Researcher: The target is a Streptomyces DNA primase/polymerase bifunctional N-terminal domain-containing protein, possibly just one domain.

Target: MTSTLLPRTHPGCAWLTETLLDPSPAYAGWQRERLAPVPSTGIWRVVEAPLYPSIDALCVLRMSGNAGPVLGSSDARRAWWLVAAGTATLLADVPGAVVHPGGWVLDCPAPGIGAGGRTWLHPPYGTGLLTPARLLREALLDAREMEVMER

Starting minibinder: MKKRRSRKKRYFFIFFWYKVIRKFKRVVKMLKKKGKFSPAYWKKIIKFFIKFLDLFFKKDDTNDDEMMDKAFKFLFFLRKIRKKVKKK

Predicted starting complex, target first:
Amino acid sequence: MTSTLLPRTHPGCAWLTETLLDPSPAYAGWQRERLAPVPSTGIWRVVEAPLYPSIDALCVLRMSGNAGPVLGSSDARRAWWLVAAGTATLLADVPGAVVHPGGWVLDCPAPGIGAGGRTWLHPPYGTGLLTPARLLREALLDAREMEVMER
Amino acid sequence: MKKRRSRKKRYFFIFFWYKVIRKFKRVVKMLKKKGKFSPAYWKKIIKFFIKFLDLFFKKDDTNDDEMMDKAFKFLFFLRKIRKKVKKK
Repeated sequence: MTSTLLPRTHPGCAWLTETLLDPSPAYAGWQRERLAPVPSTGIWRVVEAPLYPSIDALCVLRMSGNAGPVLGSSDARRAWWLVAAGTATLLADVPGAVVHPGGWVLDCPAPGIGAGGRTWLHPPYGTGLLTPARLLREALLDAREMEVMER
Repeated sequence: MKKRRSRKKRYFFIFFWYKVIRKFKRVVKMLKKKGKFSPAYWKKIIKFFIKFLDLFFKKDDTNDDEMMDKAFKFLFFLRKIRKKVKKK
């Protein structure tokens, strides 16, 4: 019982659902170790970006203490970053990025497990820390330049 | 009943294995092309790579968060080498 918290006791699960009127559907999916629907109705929005540039960006952001939650999918080759709602449009012109509107449903597993080909590359820890959109923009653009040079 | 291995470890290995190997190969190619780095510096790079490989050959009792941290630290190390060589 030391490596995985039950979803209702996990601070990341609590944080992901704290703004929902009814978090029961999310917890039902997580208790079955499946993807759960989590609408982005609160203080965060989802920025979707290519997976491998996102791994490069996350590498930099972790070392500077600025990494917030990032969900990844090996099958889709995509990553989903949580950023502050008022700042997400800063990423609208980043190549390969998709800025999702408020209310967009993130299908995600509980922290610490993988499901449906998805797992948290950097899980929500319950602290409320989000990746600063400006730093994410810089990191994704830098990662793209490095990818072009690695041909 | 046997405890299932975390599906997160399996996805984690797939994600990071390909990324690390590609990055390492490219760093090696770049360093060979430049021709400036001493045998001692190569030894340091190889030691770091061997430490990273230990993540994949250890028994499945390694904490997932620890594995992620070590993988990102190695990727950051490779990124720093590339940046240093590019500046020269």

How does it sit?

Modeller: Binder helix 1 lays Phe15 against target Leu51 and Leu121, while helix 3 sets Phe72 and Phe76 around target Cys59. Basic side chains meet the target's Asp56, Asp142 and Glu150. All structures and binding effects here are computed, not measured, and may be mistaken.

Researcher: The first trial puts histidine in place of Lys8, tyrosine in place of Leu75 and leucine in place of Phe76.

Modeller: Predicted affinity falls sharply. Lys8 met target Gly112, Leu75 grazed Ile55 and Cys59, and Phe76 covered Cys59 and Met63. The variant cannot be placed reliably, so the cause is unclear.

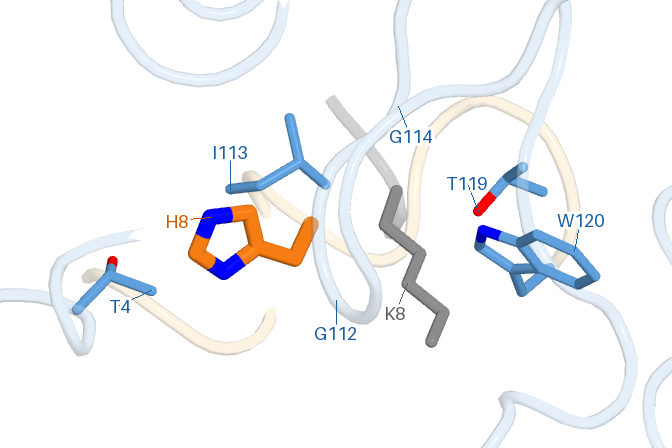
Histidine in place of Lys8 near target Gly112, with the old side chain gray, the new orange and the target blue. Each close-up shows one of several predicted models, with close polar atoms joined by dashes; the discussion ignores those that don't recur across predictions.

Researcher: What about glutamate in place of Lys8, histidine in place of Lys19 and lysine in place of Arg26, all in helix 1?

Modeller: Predicted affinity increases, making this the parent sequence for further replacements. In a shifted pose, Glu8 hydrogen-bonds to the target backbone from Ala115 to Gly117, plausibly because carboxylates suit backbone amides. His19 trades a salt bridge with target Asp56 for a hydrogen bond, and Lys26 still pairs with Glu150.

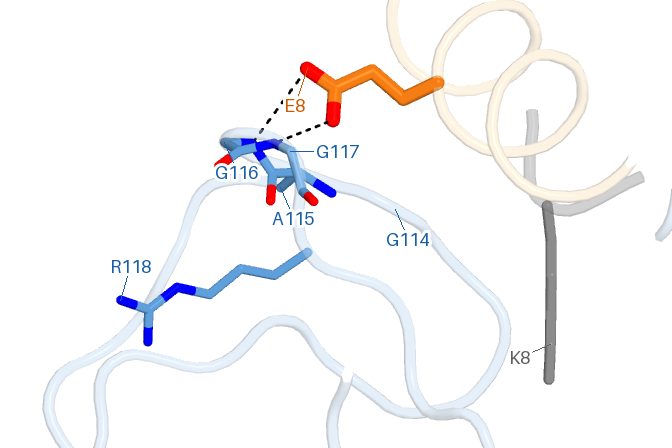
Glutamate in place of Lys8, beside target Gly114 to Arg118.

Researcher: And aspartate in place of Glu8, with lysine in place of Arg10?

Modeller: Predicted affinity holds about level, so the parent stays. The shorter acid still hydrogen-bonds to target Gly116, and position 10 makes no lasting contact either way.

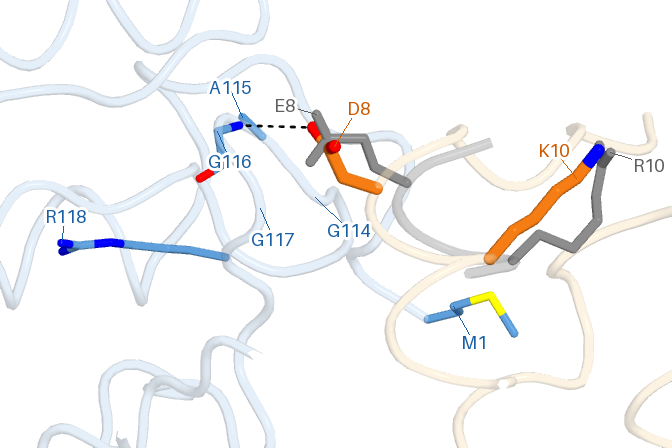
Aspartate in place of Glu8 and lysine in place of Arg10, with target Gly114 to Arg118.

Researcher: Next, tyrosine in place of Arg5, tyrosine in place of Phe15 and phenylalanine in place of Asp65.

Modeller: These are expected to reduce affinity. Position 5 loses its salt bridge to target Glu33, though Phe65 reaches Pro123. Tyr15 keeps target Ser74 but loses Leu51 and Tyr52, perhaps because its hydroxyl suits that oily patch poorly.

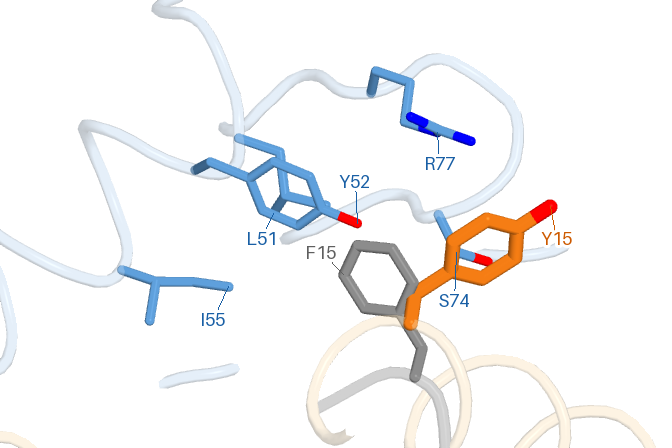
Tyrosine in place of Phe15, near target Leu51, Tyr52 and Ser74.

Researcher: How about glutamate in place of Phe12 and tyrosine in place of Phe76?

Modeller: Predicted affinity rises, and both are carried forward. Position 12 gives up packing against target Thr119 and Leu121, but binder Phe13 and Phe15, respectively, now reach them. Tyr76 covers target Cys59, Val60 and Met63 as before. The gain may come from repacking along helix 1.

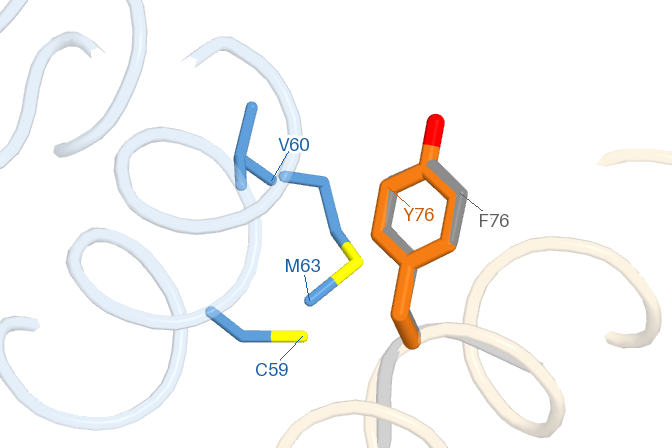
Tyrosine in place of Phe76, against target Cys59, Val60 and Met63.

Researcher: Now leucine in place of Lys44, tyrosine in place of Asp64 and tyrosine in place of Lys86.

Modeller: This is superior by the score and becomes the parent sequence. Late in helix 3, Lys86 met only target Met149; Tyr86 also lies against Met146 and Glu150, hydrogen-bonding to the latter. A ring suits flexible methionines, and the other replacements make no steady contact, so Tyr86 is the likeliest contributor, though it is not tested alone.

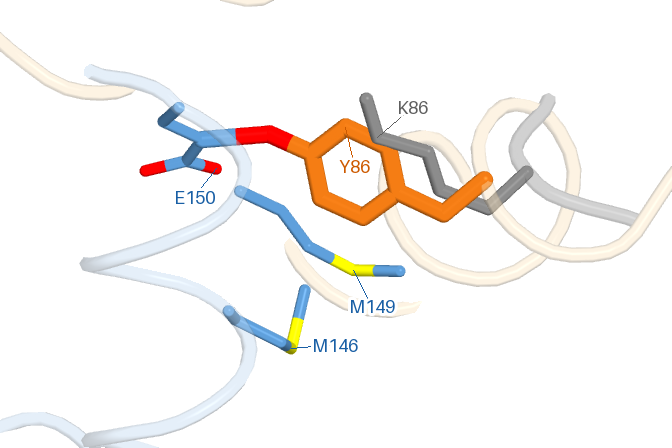
Tyrosine in place of Lys86, with target Met146, Met149 and Glu150.

Researcher: What of asparagine in place of Arg5, leucine in place of Phe72 and lysine in place of Arg82?

Modeller: Predicted affinity decreases greatly. Asn5 gains a hydrogen bond to target Glu33, Lys82 keeps the Glu150 salt bridge, and Leu72 still meets Leu58, Cys59 and Arg62. The smaller side chain may fill that site less well, and binder Phe13 and Phe15 lose contacts too.

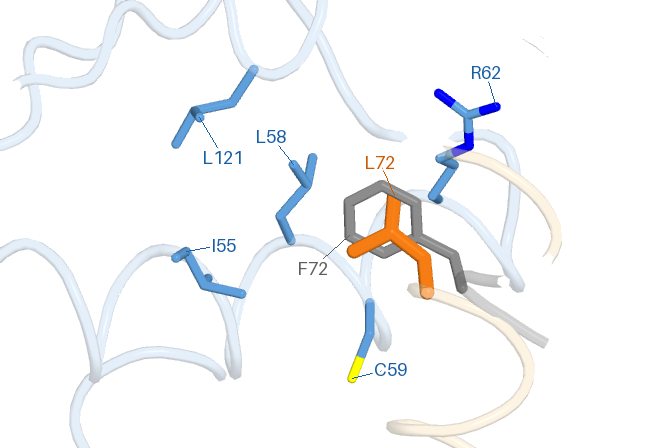
Leucine in place of Phe72, near target Leu58, Cys59 and Arg62.

Researcher: Suppose asparagine in place of Arg5 comes with lysine in place of Phe15?

Modeller: That is far inferior by the score. Position 5 has no stable contact either way, but Lys15 abandons the ring's whole site, including target Leu51, Ile55 and Leu121, and the binder shifts. A charge is probably unwelcome on this hydrophobic surface.

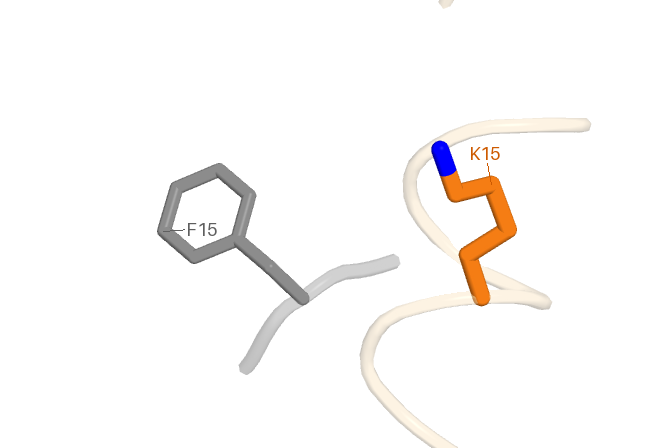
Lysine in place of Phe15, with no target residue near enough to draw.

Researcher: Then threonine in place of Lys9, glutamine in place of Lys26 and tyrosine in place of Arg82?

Modeller: Predicted affinity drops steeply, and the pose moves. Thr9 only brushes target Gly112, and positions 26 and 82 both lose salt bridges to target Glu150. Removing both positive charges there may be costly.

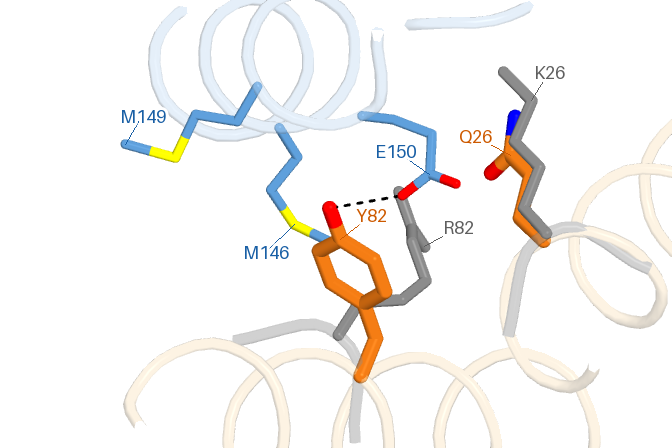
Tyrosine in place of Arg82 and glutamine in place of Lys26, near target Met146 and Glu150.

Researcher: Consider isoleucine in place of Lys26, serine in place of Lys73 and tryptophan in place of Tyr76.

Modeller: Expect a large reduction in affinity. Ile26 cannot salt-bridge to target Glu150, and short Ser73 no longer reaches Met63. Trp76 keeps the tyrosine's partners, though its bulk might strain the fit. Their effects cannot be separated here.

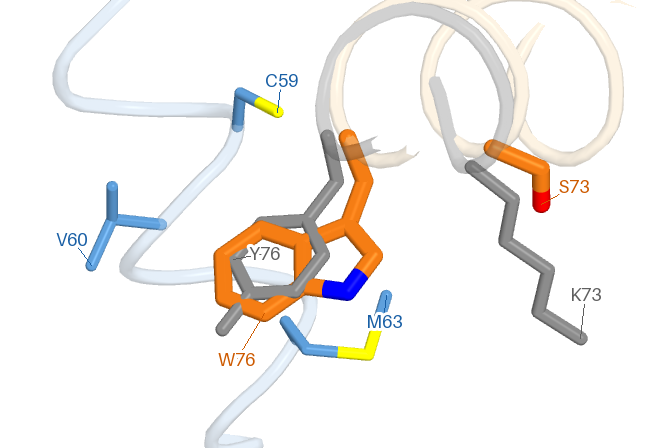
Tryptophan in place of Tyr76 and serine in place of Lys73, by target Cys59, Val60 and Met63.

Researcher: And just asparagine in place of Asp65, in helix 3?

Modeller: Predicted affinity falls a long way, and the binder adopts a different pose. Both side chains merely skim target Tyr125, so the contacts do not explain it, although the negative charge may matter.

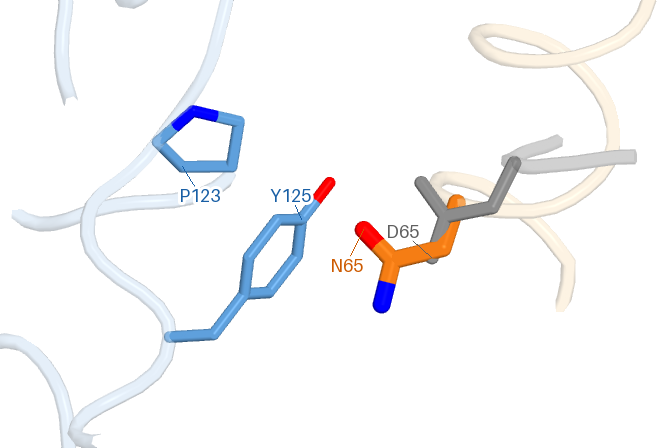
Asparagine in place of Asp65, near target Pro123 and Tyr125.

Researcher: What follows from lysine in place of His19, threonine in place of Asp65 and leucine in place of Tyr86?

Modeller: A large decrease in predicted affinity. As the binder shifts, position 19 loses target Tyr52, Ile55 and Asp56, and position 65 leaves Tyr125. Leu86 retains its packing but cannot hydrogen-bond to target Glu150. Lysine at 19 made good contacts in the starting design, so context probably matters.

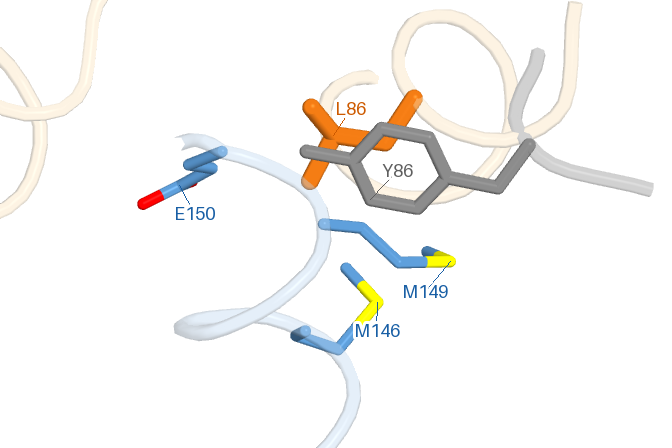
Leucine in place of Tyr86, beside target Met146, Met149 and Glu150.

Researcher: What does leucine in place of Phe72 do alone?

Modeller: It is expected to reduce affinity greatly. Leucine keeps target Leu58 and Arg62 but loses Cys59, and the pose shifts. Being hydrophobic seems insufficient here, and this replacement could account for the earlier decline involving it.

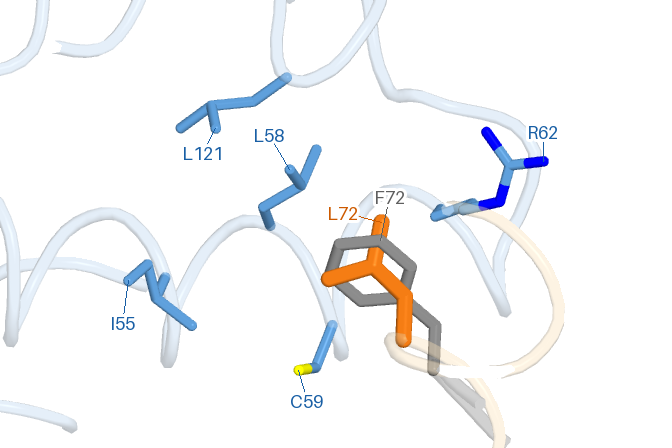
Leucine in place of Phe72, with target Leu58, Cys59 and Arg62.

Researcher: And lysine in place of Tyr11, in helix 1?

Modeller: The variant is far inferior by the score and sits differently. Neither residue holds a target contact, leaving the result unexplained. Possibly the tyrosine supports the binder's own structure.

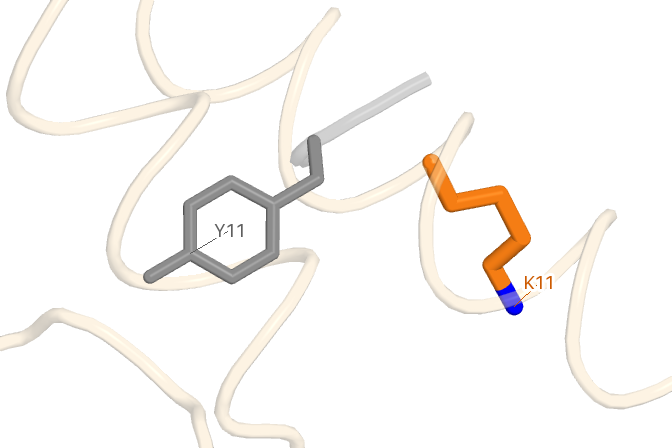
Lysine in place of Tyr11, with no target residue within drawing range.

Researcher: Take glutamate in place of Arg4, glutamine in place of Lys9 and isoleucine in place of Lys26.

Modeller: Predicted affinity is essentially unchanged, and the parent is kept. Position 4 loses target Ile113 and Gly114, Gln9 keeps Gly112, and binder Asp65 gains a hydrogen bond to Tyr125. Ile26 again forfeits the bridge to target Glu150, which suggests that bridge is dispensable.

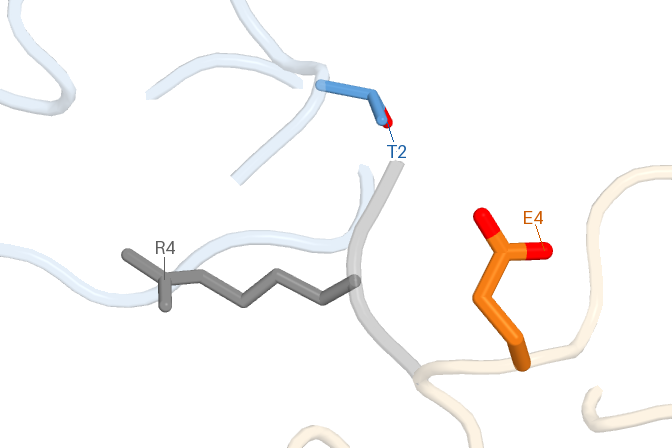
Glutamate in place of Arg4, near target Thr2.

Researcher: How does leucine in place of Arg79 fare?

Modeller: Predicted affinity falls heavily, with a different pose. From helix 3, arginine lay along target Val60 and Met146 and salt-bridged to Asp142. Leucine only grazes the area around Val60, apparently lacking the necessary reach and charge.

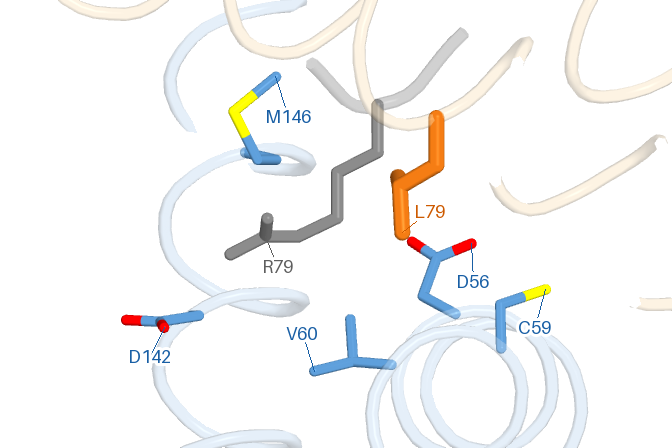
Leucine in place of Arg79, with target Val60, Asp142 and Met146.

Researcher: Next, arginine in place of Lys26, isoleucine in place of Phe72 and histidine in place of Arg82.

Modeller: Predicted affinity decreases sharply, and the binder shifts. Arg26 keeps the bridge to target Glu150 but approaches the like-charged Arg151, while His82 offers Glu150 a hydrogen bond instead of a bridge. Ile72 retains its neighbours, yet the outcome fits a preference for the ring there.

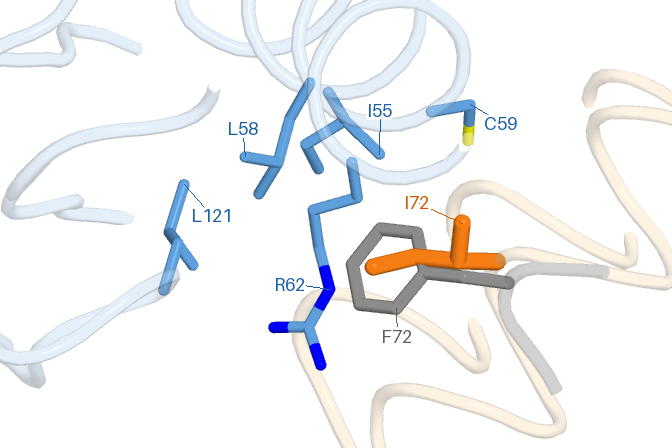
Isoleucine in place of Phe72, near target Leu58, Cys59 and Arg62.

Researcher: What about leucine in place of Phe15, glutamate in place of Lys23 and threonine in place of Lys83?

Modeller: Together they are expected to reduce affinity substantially. In the shifted pose, Leu15 retains only target Ser74. Glu23 loses the bridges to target Asp56 and Glu150, which probably repel it, and Thr83 loses the one to Asp142.

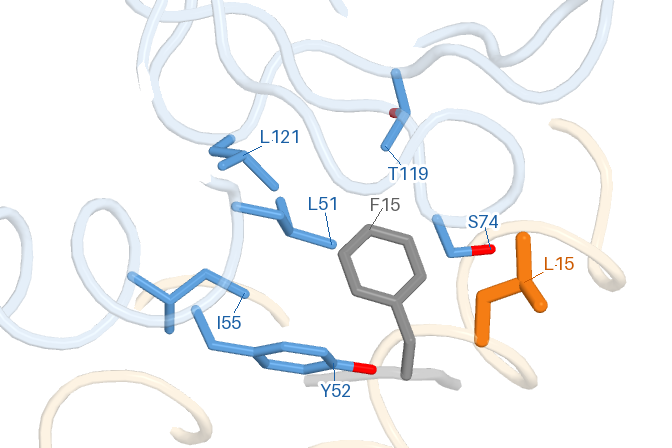
Leucine in place of Phe15, with target Leu51, Ile55, Ser74 and Leu121.

Researcher: And tyrosine in place of Met1?

Modeller: This is expected to enhance affinity, and it is kept. Methionine hardly met target Leu6, whereas tyrosine nestles among Leu5, Pro7, Glu33, Ala110 and Ile113, with a backbone hydrogen bond to Leu5. Binder Lys2 and Lys3 gain contacts too, suggesting that the ring anchors the opening loop.

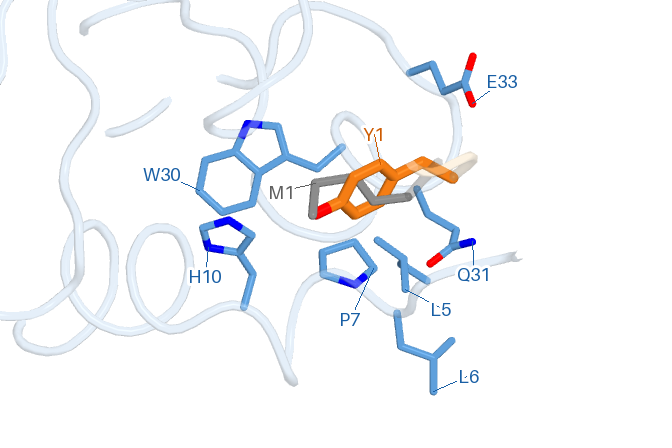
Tyrosine in place of Met1, near target Leu5, Pro7 and Glu33.

Researcher: Which design is best overall?

Modeller: That one, with predicted affinity far above the start and a confidently modelled interface. It carries Tyr1, Glu8, Glu12, His19, Lys26, Leu44, Tyr64, Tyr76 and Tyr86.

Final design: YKKRRSREKRYEFIFFWYHVIRKFKKVVKMLKKKGKFSPAYWKLIIKFFIKFLDLFFKKDDTNYDEMMDKAFKFLYFLRKIRKKVYKK

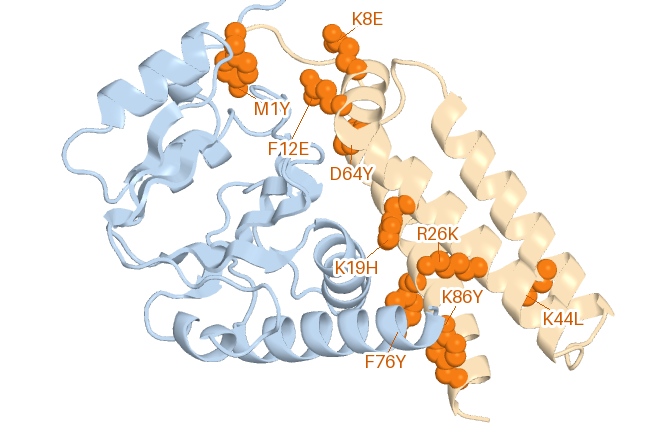
The final complex, target pale blue and binder pale orange, with changed side chains as orange spheres.

Researcher: So what does this target want?

Modeller: The predictions favor binder rings on its hydrophobic patches: Tyr1 by target Leu5 and Pro7, Phe15 by Leu51 and Leu121, Phe72 and Tyr76 around Cys59, and Tyr86 by Met146 and Met149. They also favor long basic side chains, most clearly Arg79 at target Asp142, with binder Lys23, Arg82 and Lys83 tending the acidic surface and His19 bonding to target Asp56. Positions 8 and 26 look more tolerant. They argue against aliphatic residues at 72 or 79, exchanging Phe15, putting an acid at 23, and assuming that binder Tyr11 or Asp65 is expendable because it touches so little.